Student: The target is an antibiotic biosynthesis monooxygenase from Desulfobacterales: MVGLELRILLEKEKRKEFLQAFDLLSKPQDKNDACVQKTLYENVGEDGRFIWVERWKDLKALKNYLISDHYRSLLGVIEVLGELEDMQLVEFKASFDH

The starting minibinder is: MKVKVYEIYETPVSLGDYTFYVRLSRIEDDKIYLLELYVAVGSDPDKDEEIKEFVKENIDEVIEKVLS

Computed backbone of the complex, before any changes:
Amino acid sequence: MVGLELRILLEKEKRKEFLQAFDLLSKPQDKNDACVQKTLYENVGEDGRFIWVERWKDLKALKNYLISDHYRSLLGVIEVLGELEDMQLVEFKASFDH
Amino acid sequence: MKVKVYEIYETPVSLGDYTFYVRLSRIEDDKIYLLELYVAVGSDPDKDEEIKEFVKENIDEVIEKVLS
Repeated sequence: MVGLELRILLEKEKRKEFLQAFDLLSKPQDKNDACVQKTLYENVGEDGRFIWVERWKDLKALKNYLISDHYRSLLGVIEVLGELEDMQLVEFKASFDH
Repeated sequence: MKVKVYEIYETPVSLGDYTFYVRLSRIEDDKIYLLELYVAVGSDPDKDEEIKEFVKENIDEVIEKVLS
């Protein structure tokens, strides 16, 4: 399983609006079953530092998503509300407690 | 810092009634993992904050659980 990780810095005043945007952008809007899950994490030690995680079945599907209008909309929301600090393509390893 | 993140190990960890997430990322030299603690947010903001406070207040027990 492969994934996209976006590290995002938000001012506290933008947190509510960003969480609302996450809710909207994480809805399944088409029949693309290749995206398994979207999760927003906040760092325990640093308020306003988030990771937006998307889990995808395969790299080909993820690469097609990265050139999509939906992904461009996500980047636009991040740039309006906060700051994109980092973007990485990752491989999720098996864990005992998934 | 120029850490490349290629592999993610993500494990939910439970202490008491709280669940939080341990994320291990392998850095360039393969010997060292970056360890980060996270809360999945959005569904219950008051509980999300309680989990963060619990982890901070019990950090020694959390580290021991994670490394065991």

Tutor: Every structure and binding effect here is computed rather than measured.

Student: If the binder carries R23F/V39Y, does its binding get stronger?

Tutor: No, it is predicted to weaken. In the starting design, binder Arg23 forms a salt bridge with target Glu5, and binder Val39 shares a backbone hydrogen bond with target Glu42. Phenylalanine cannot keep that bridge, but the variant has no reliable placement, so the cause is unclear.

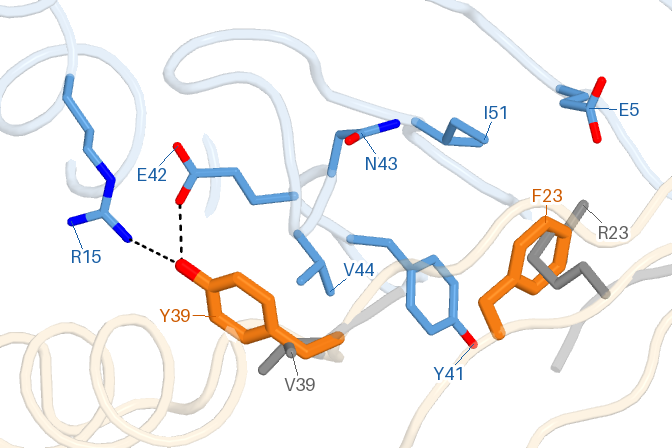
R23F/V39Y near target Glu5, Tyr41 and Glu42, with old side chains gray, new ones orange and target residues blue. Each close-up shows one of several predicted models, with close polar atoms joined by dashes; some don't hold up in repeat predictions, and the text doesn't count them.

Student: Is the I8E/A40I variant a worse binder than the incumbent?

Tutor: No, its predicted binding is about the same. Binder Ile8 lies against target Glu5, Val90 and Phe92; glutamate keeps only the Phe92 packing and brings a like charge near Glu5. Binder Ile40 adds target Thr39 to alanine's contact with Tyr41, perhaps compensating. The starting design stays.

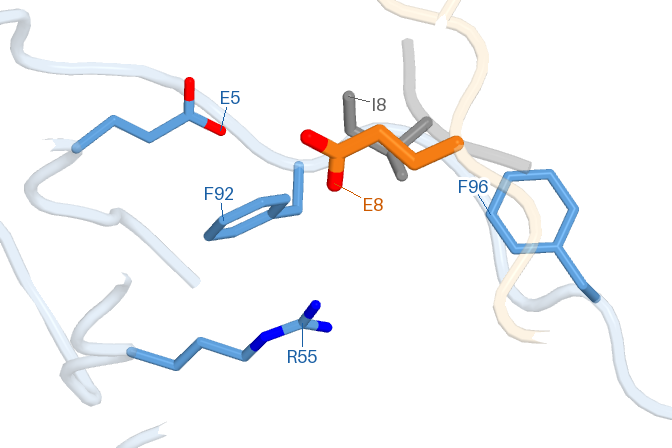
I8E near target Glu5 and Phe92, with the old binder laid onto the new pose.

Student: Does V5I/V41R make it bind better?

Tutor: No, modelled binding is worse, with no trustworthy pose. Binder Val5 only grazes the target, whereas loop residue Val41 nestles against target Leu19, Leu40 and Phe50. Arginine may suit that hydrophobic patch poorly, though its effect isn't isolated.

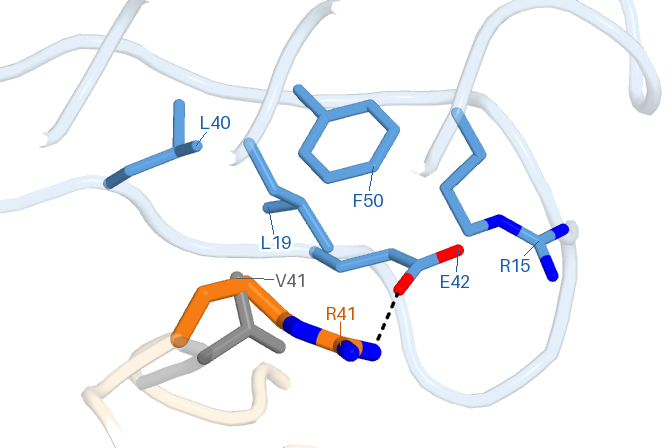
V41R beside target Arg15, Leu19, Leu40 and Phe50.

Student: Would P12V/A40I/S68K hurt the binder's grip?

Tutor: Yes, it is expected to weaken, and the placement becomes uncertain. Binder Pro12 just brushes target Asp97, binder Ser68 has no lasting contact, and A40I appeared earlier without a net loss. The contacts don't explain this one.

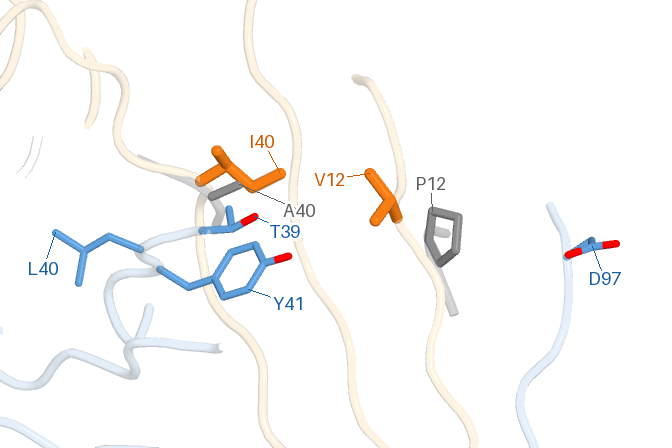
A40I and P12V with target Thr39, Tyr41 and Asp97.

Student: Any binding penalty from T11Y/A40Y?

Tutor: Yes, a predicted penalty. Binder Thr11 hardly meets target Ser95, but binder Ala40 sits against target Tyr41, where a large ring might crowd the paired strands. Without a dependable pose, that remains a guess.

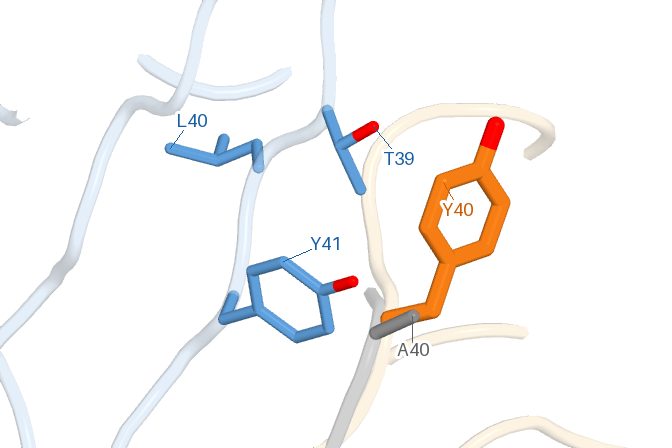
A40Y beside target Thr39, Leu40 and Tyr41.

Student: Verdict on V3L/Y38R/V41L?

Tutor: Computed to be neutral, with a shifted pose. Binder Arg38 keeps tyrosine's packing against target Tyr41, Glu42, Asn43 and Ile51, hydrogen bonding to Asn43 instead of Arg7. Binder Leu41 preserves valine's contacts, and position 3 stays uninvolved. Nothing is carried forward.

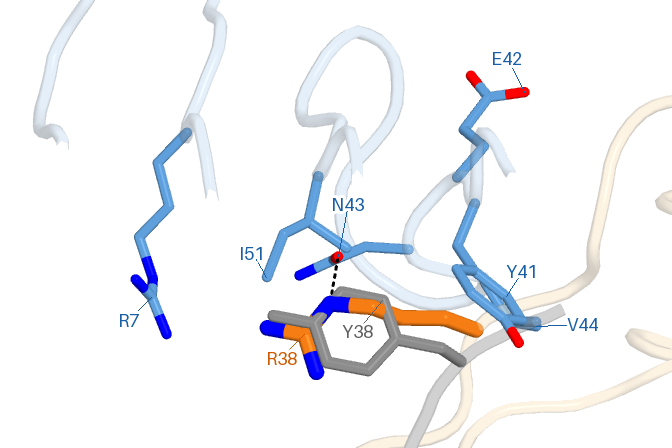
Y38R among target Arg7, Tyr41, Asn43 and Ile51.

Student: With V39Y/K52M, does binding strengthen?

Tutor: No, the prediction is weaker binding and no settled pose. Methionine cannot make binder Lys52's salt bridges to target Glu42 and Asp47. However, both variants with V39Y have lost ground, so the strand substitution is also a suspect.

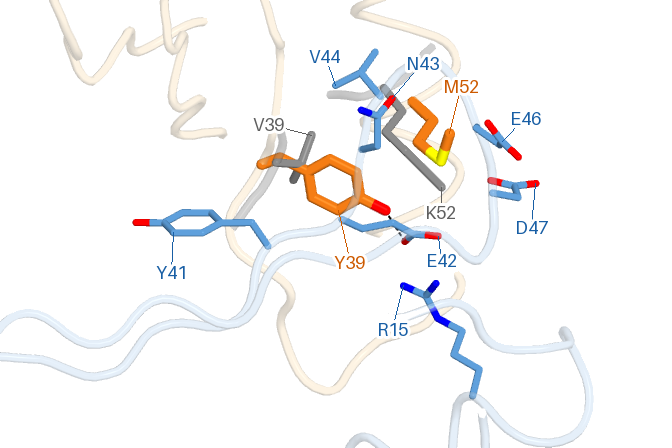
V39Y/K52M near target Glu42, Val44 and Asp47.

Student: Is the binder worse after Y9D/E36I/V39A?

Tutor: Yes, far worse in the prediction, and it cannot be placed reliably. The substitutions remove binder Tyr9's ring from target Lys93, binder Glu36's charge from target Arg7, and the strand-favoring valine opposite target Glu42. Any of these could contribute.

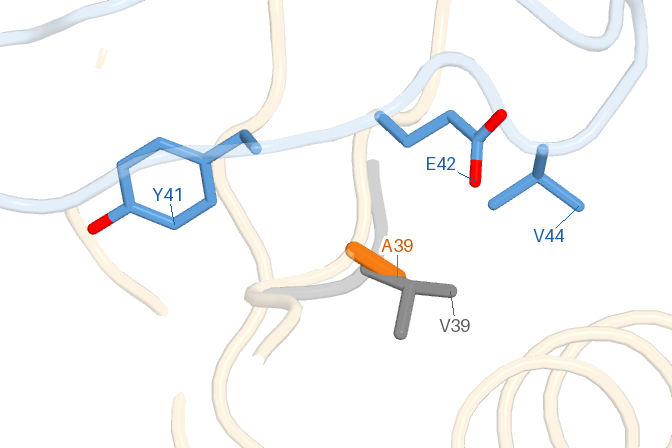
V39A opposite target Tyr41, Glu42 and Val44.

Student: Does P45L/E49D improve binding?

Tutor: Yes, predicted binding rises greatly, making this the incumbent. Neither position in the binder's helix had a steady contact. Now Leu45 rests against target Leu19, and Asp49 forms a salt bridge with target Arg15. Gripping this target helix through both hydrophobic contact and charge plausibly explains the gain, though the credit is shared. Meanwhile, the binder's first strand loses its backbone bonds to target Glu91.

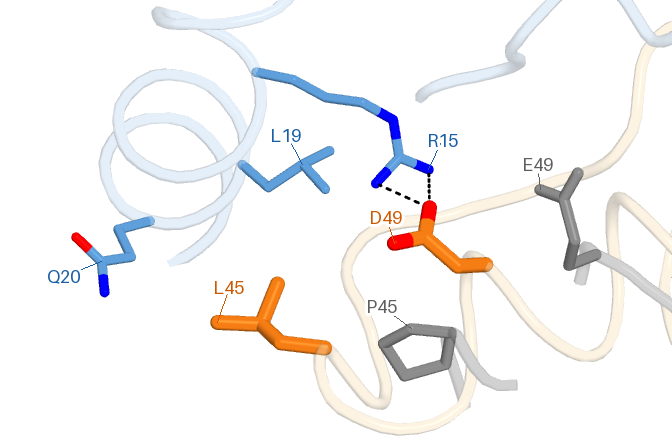
P45L/E49D facing target Arg15, Leu19 and Gln20.

Student: Would S25E/V41K loosen the grip?

Tutor: No, it is expected to tighten, and both substitutions are kept. Binder Glu25 bridges to target Arg7, which serine left alone, while binder Glu36 switches from Arg7 to target Asn43. Binder Lys41 gives up packing with target Glu42 and Phe50 but retains Leu19, Leu40 and the backbone bond to Leu40. Its long carbon chain seems able to do much of valine's job.

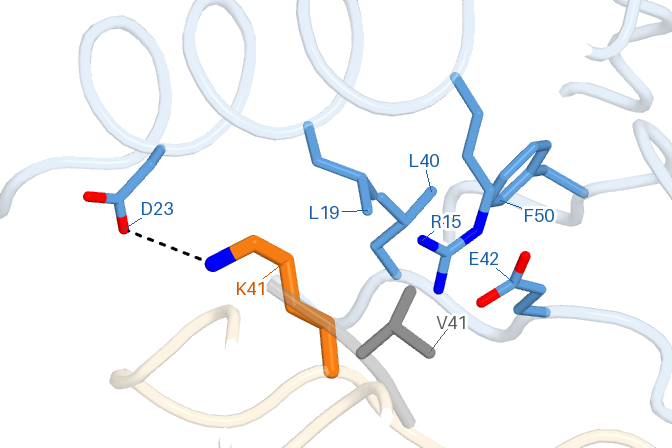
V41K near target Leu19, Asp23, Leu40 and Phe50.

Student: Is there a penalty for V5I/D48H?

Tutor: Yes, a computed one, so the incumbent stays. Binder position 5 skims target Arg7 either way. Binder His48 gains a hydrogen bond to target Glu42 that aspartate lacked, but the pose shifts, and binder Leu35 replaces Leu37 opposite target Val44. That slippage may outweigh the new bond.

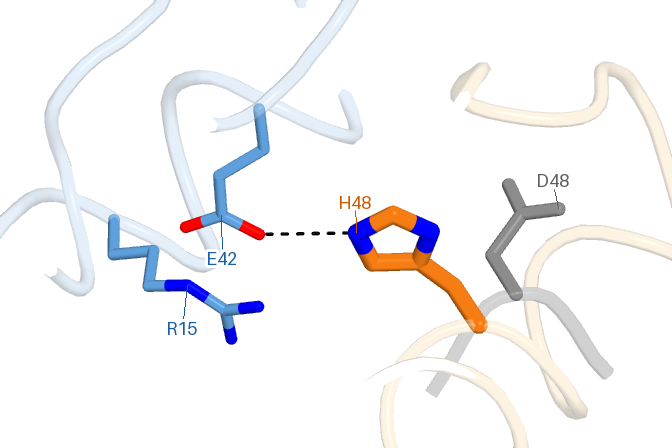
D48H near target Arg15 and Glu42.

Student: What is the verdict on V5M/E25K/E36A?

Tutor: Strongly detrimental in the prediction, with no credible pose. Binder Val5 is marginal, but Lys25 reverses the charge that paired with target Arg7, and Ala36 cannot keep glutamate's hydrogen bond to target Asn43. Those losses are the likelier causes.

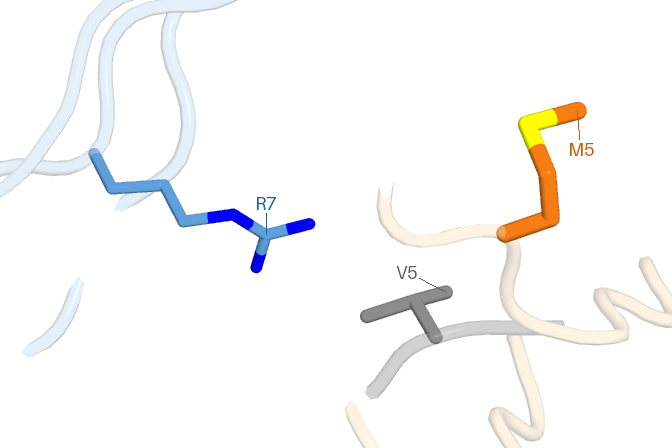
V5M near target Arg7, with the variant laid onto the earlier design's pose.

Student: If the binder carries R23E/E25N/I59Y, does it bind more strongly?

Tutor: No, modelled binding is far weaker and the pose moves. Binder Arg23 paired with target Glu5 and lay against Tyr41 and Ile51; glutamate bridges to target Arg7 but sits near Glu5's like charge. Binder Asn25 drops the old bridge to Arg7, and binder Tyr59 loses isoleucine's contact with target Val44. The original charge arrangement seems to suit this sheet better.

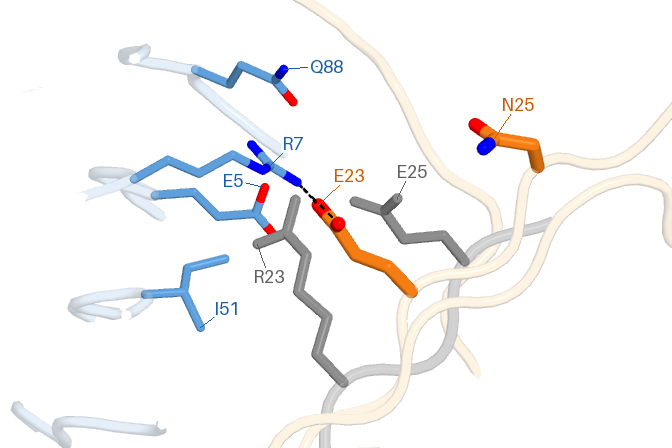
R23E/E25N near target Glu5, Arg7 and Ile51, with the old binder laid onto the new pose.

Student: Does D29E/K52L leave it worse than the incumbent?

Tutor: No, predicted binding is about level, and neither substitution is adopted. Binder position 29 stays out of contact. Binder Leu52 gives up lysine's bridges to target Glu42 and Asp47, but escapes the like charge of target Arg15 and meets Val44. Binder Lys56 takes over Asp47, so the trades may cancel.

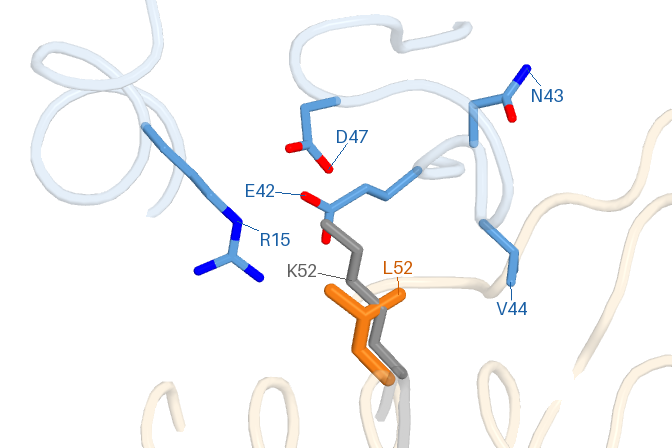
K52L among target Arg15, Glu42, Val44 and Asp47.

Student: Does K41Y/L45Q/K52L help binding?

Tutor: No, computed binding stays about the same, as does the incumbent. Binder Tyr41 keeps the backbone bond to target Leu40 and the Leu19 contact, reaches Phe22 and hydrogen bonds to Asp23. Binder Gln45 still touches target Leu19 and adds a hydrogen bond to Lys16's backbone. Binder Leu52 again meets target Val44. Extra polar bonds bring no evident net gain.

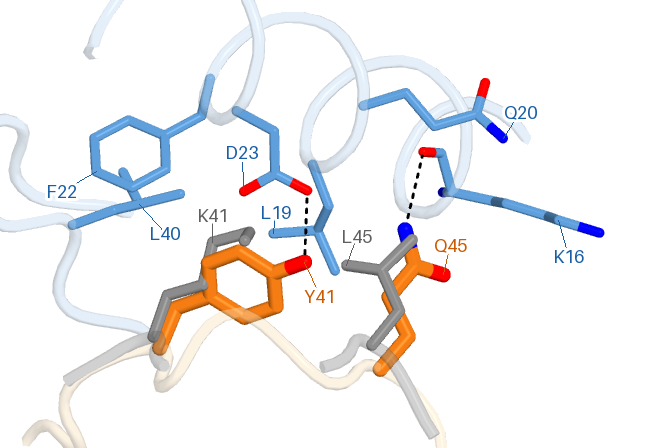
K41Y/L45Q against target Lys16, Leu19, Phe22 and Asp23.

Student: Would K41P/I59M hurt its hold?

Tutor: Yes, a weaker hold is predicted. Binder Met59 meets target Val44 as isoleucine does. Binder Pro41 still touches target Leu19 and Leu40, but the backbone bond to Leu40 disappears. Proline has no amide hydrogen to donate, making it the likelier cause.

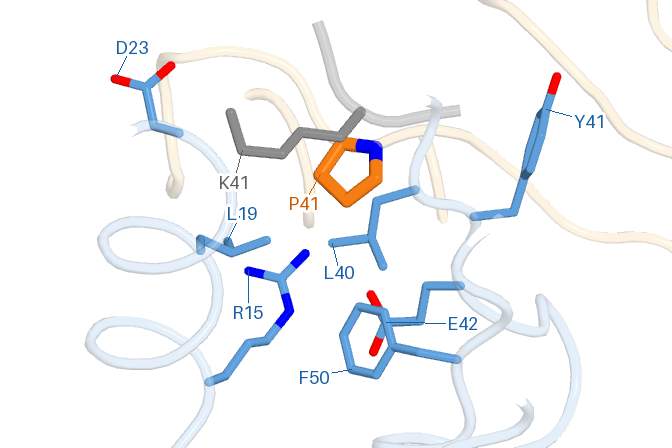
K41P beside target Leu19, Leu40 and Tyr41.

Student: Any penalty from V5I/D48H/K52L?

Tutor: None; it's a predicted bonus, and this becomes the incumbent. Binder Ile5 remains peripheral, His48 hydrogen bonds to target Glu42, and Leu52 lies against target Glu42 and Val44, while binder Lys56 bridges to Asp47. V5I/D48H alone lost ground, so adding K52L makes the difference, although the earlier variants containing it were neutral. Perhaps removing lysine lets histidine engage Glu42 without the strand slipping.

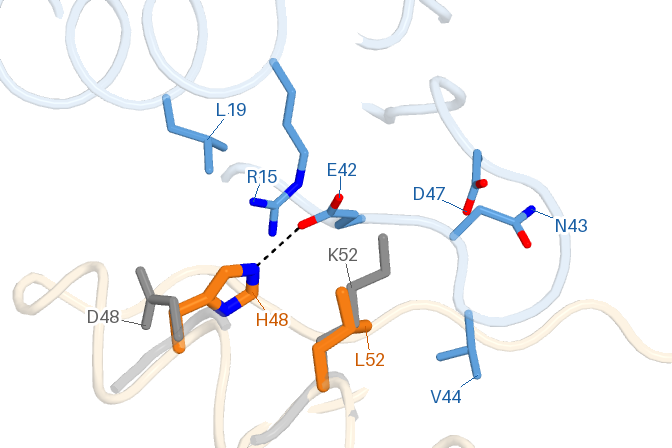
D48H and K52L near target Arg15, Glu42, Val44 and Asp47.

Student: Verdict on V22I/V39F/V55L?

Tutor: Detrimental, by prediction. Binder position 22 still only brushes target Tyr41, and position 55 still meets target Val44. Binder Phe39 reaches target Leu19, Phe22 and Leu40, but its backbone bond moves from Glu42 to Leu40, suggesting an altered strand register. Binder Leu52 also loses target Glu42.

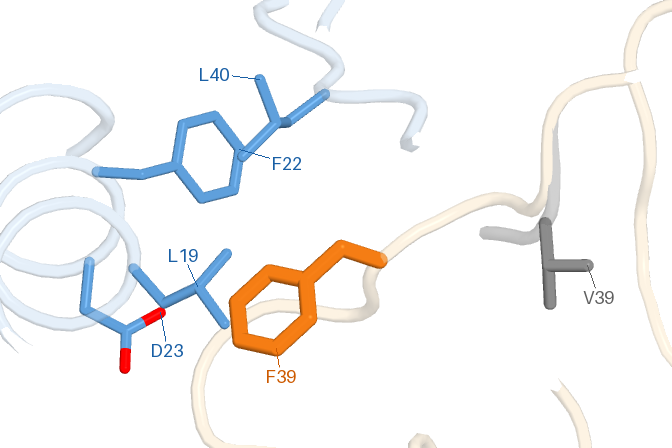
V39F near target Leu19, Phe22 and Leu40, with the old binder laid onto the new pose.

Student: Which design is best overall?

Tutor: The one carrying V5I/S25E/V41K/P45L/D48H/E49D/K52L, which has a confident modelled interface and far better predicted binding than the start: MKVKIYEIYETPVSLGDYTFYVRLERIEDDKIYLLELYVAKGSDLDKHDEILEFVKENIDEVIEKVLS

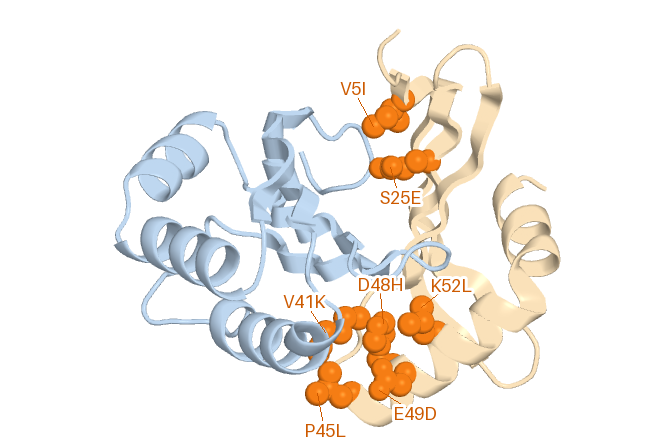
The final complex, with the target pale blue, the binder pale orange and side chains that differ from the start as orange spheres.

Student: What does this target want from a binder?

Tutor: The predictions favor a strand paired with the target's, through backbone bonds from binder Leu37, Val39 and Lys41 to target Val44, Glu42 and Leu40. Binder Tyr21, Tyr38 and Ala40 cover target Tyr41. Position 41 suits a side chain that can lie against target Leu19, and in the final design its lysine also bridges to Asp23.

They favor matched charges too: binder Glu10, Arg23, Glu25, Asp49 and Lys56 opposite target Arg55, Glu5, Arg7, Arg15 and Asp47, respectively. In the binder's helix, Leu45 covers target Leu19, hydrophobic residues at 52, 55 and 59 surround target Val44, and His48 bonds to target Glu42, paying off only alongside Leu52.

They disfavor variants that replace binder Val39, reverse the charge at 23 or 25, or put tyrosine at 40 or arginine or proline at 41. Each of those came with other substitutions, so the individual blame is inferred.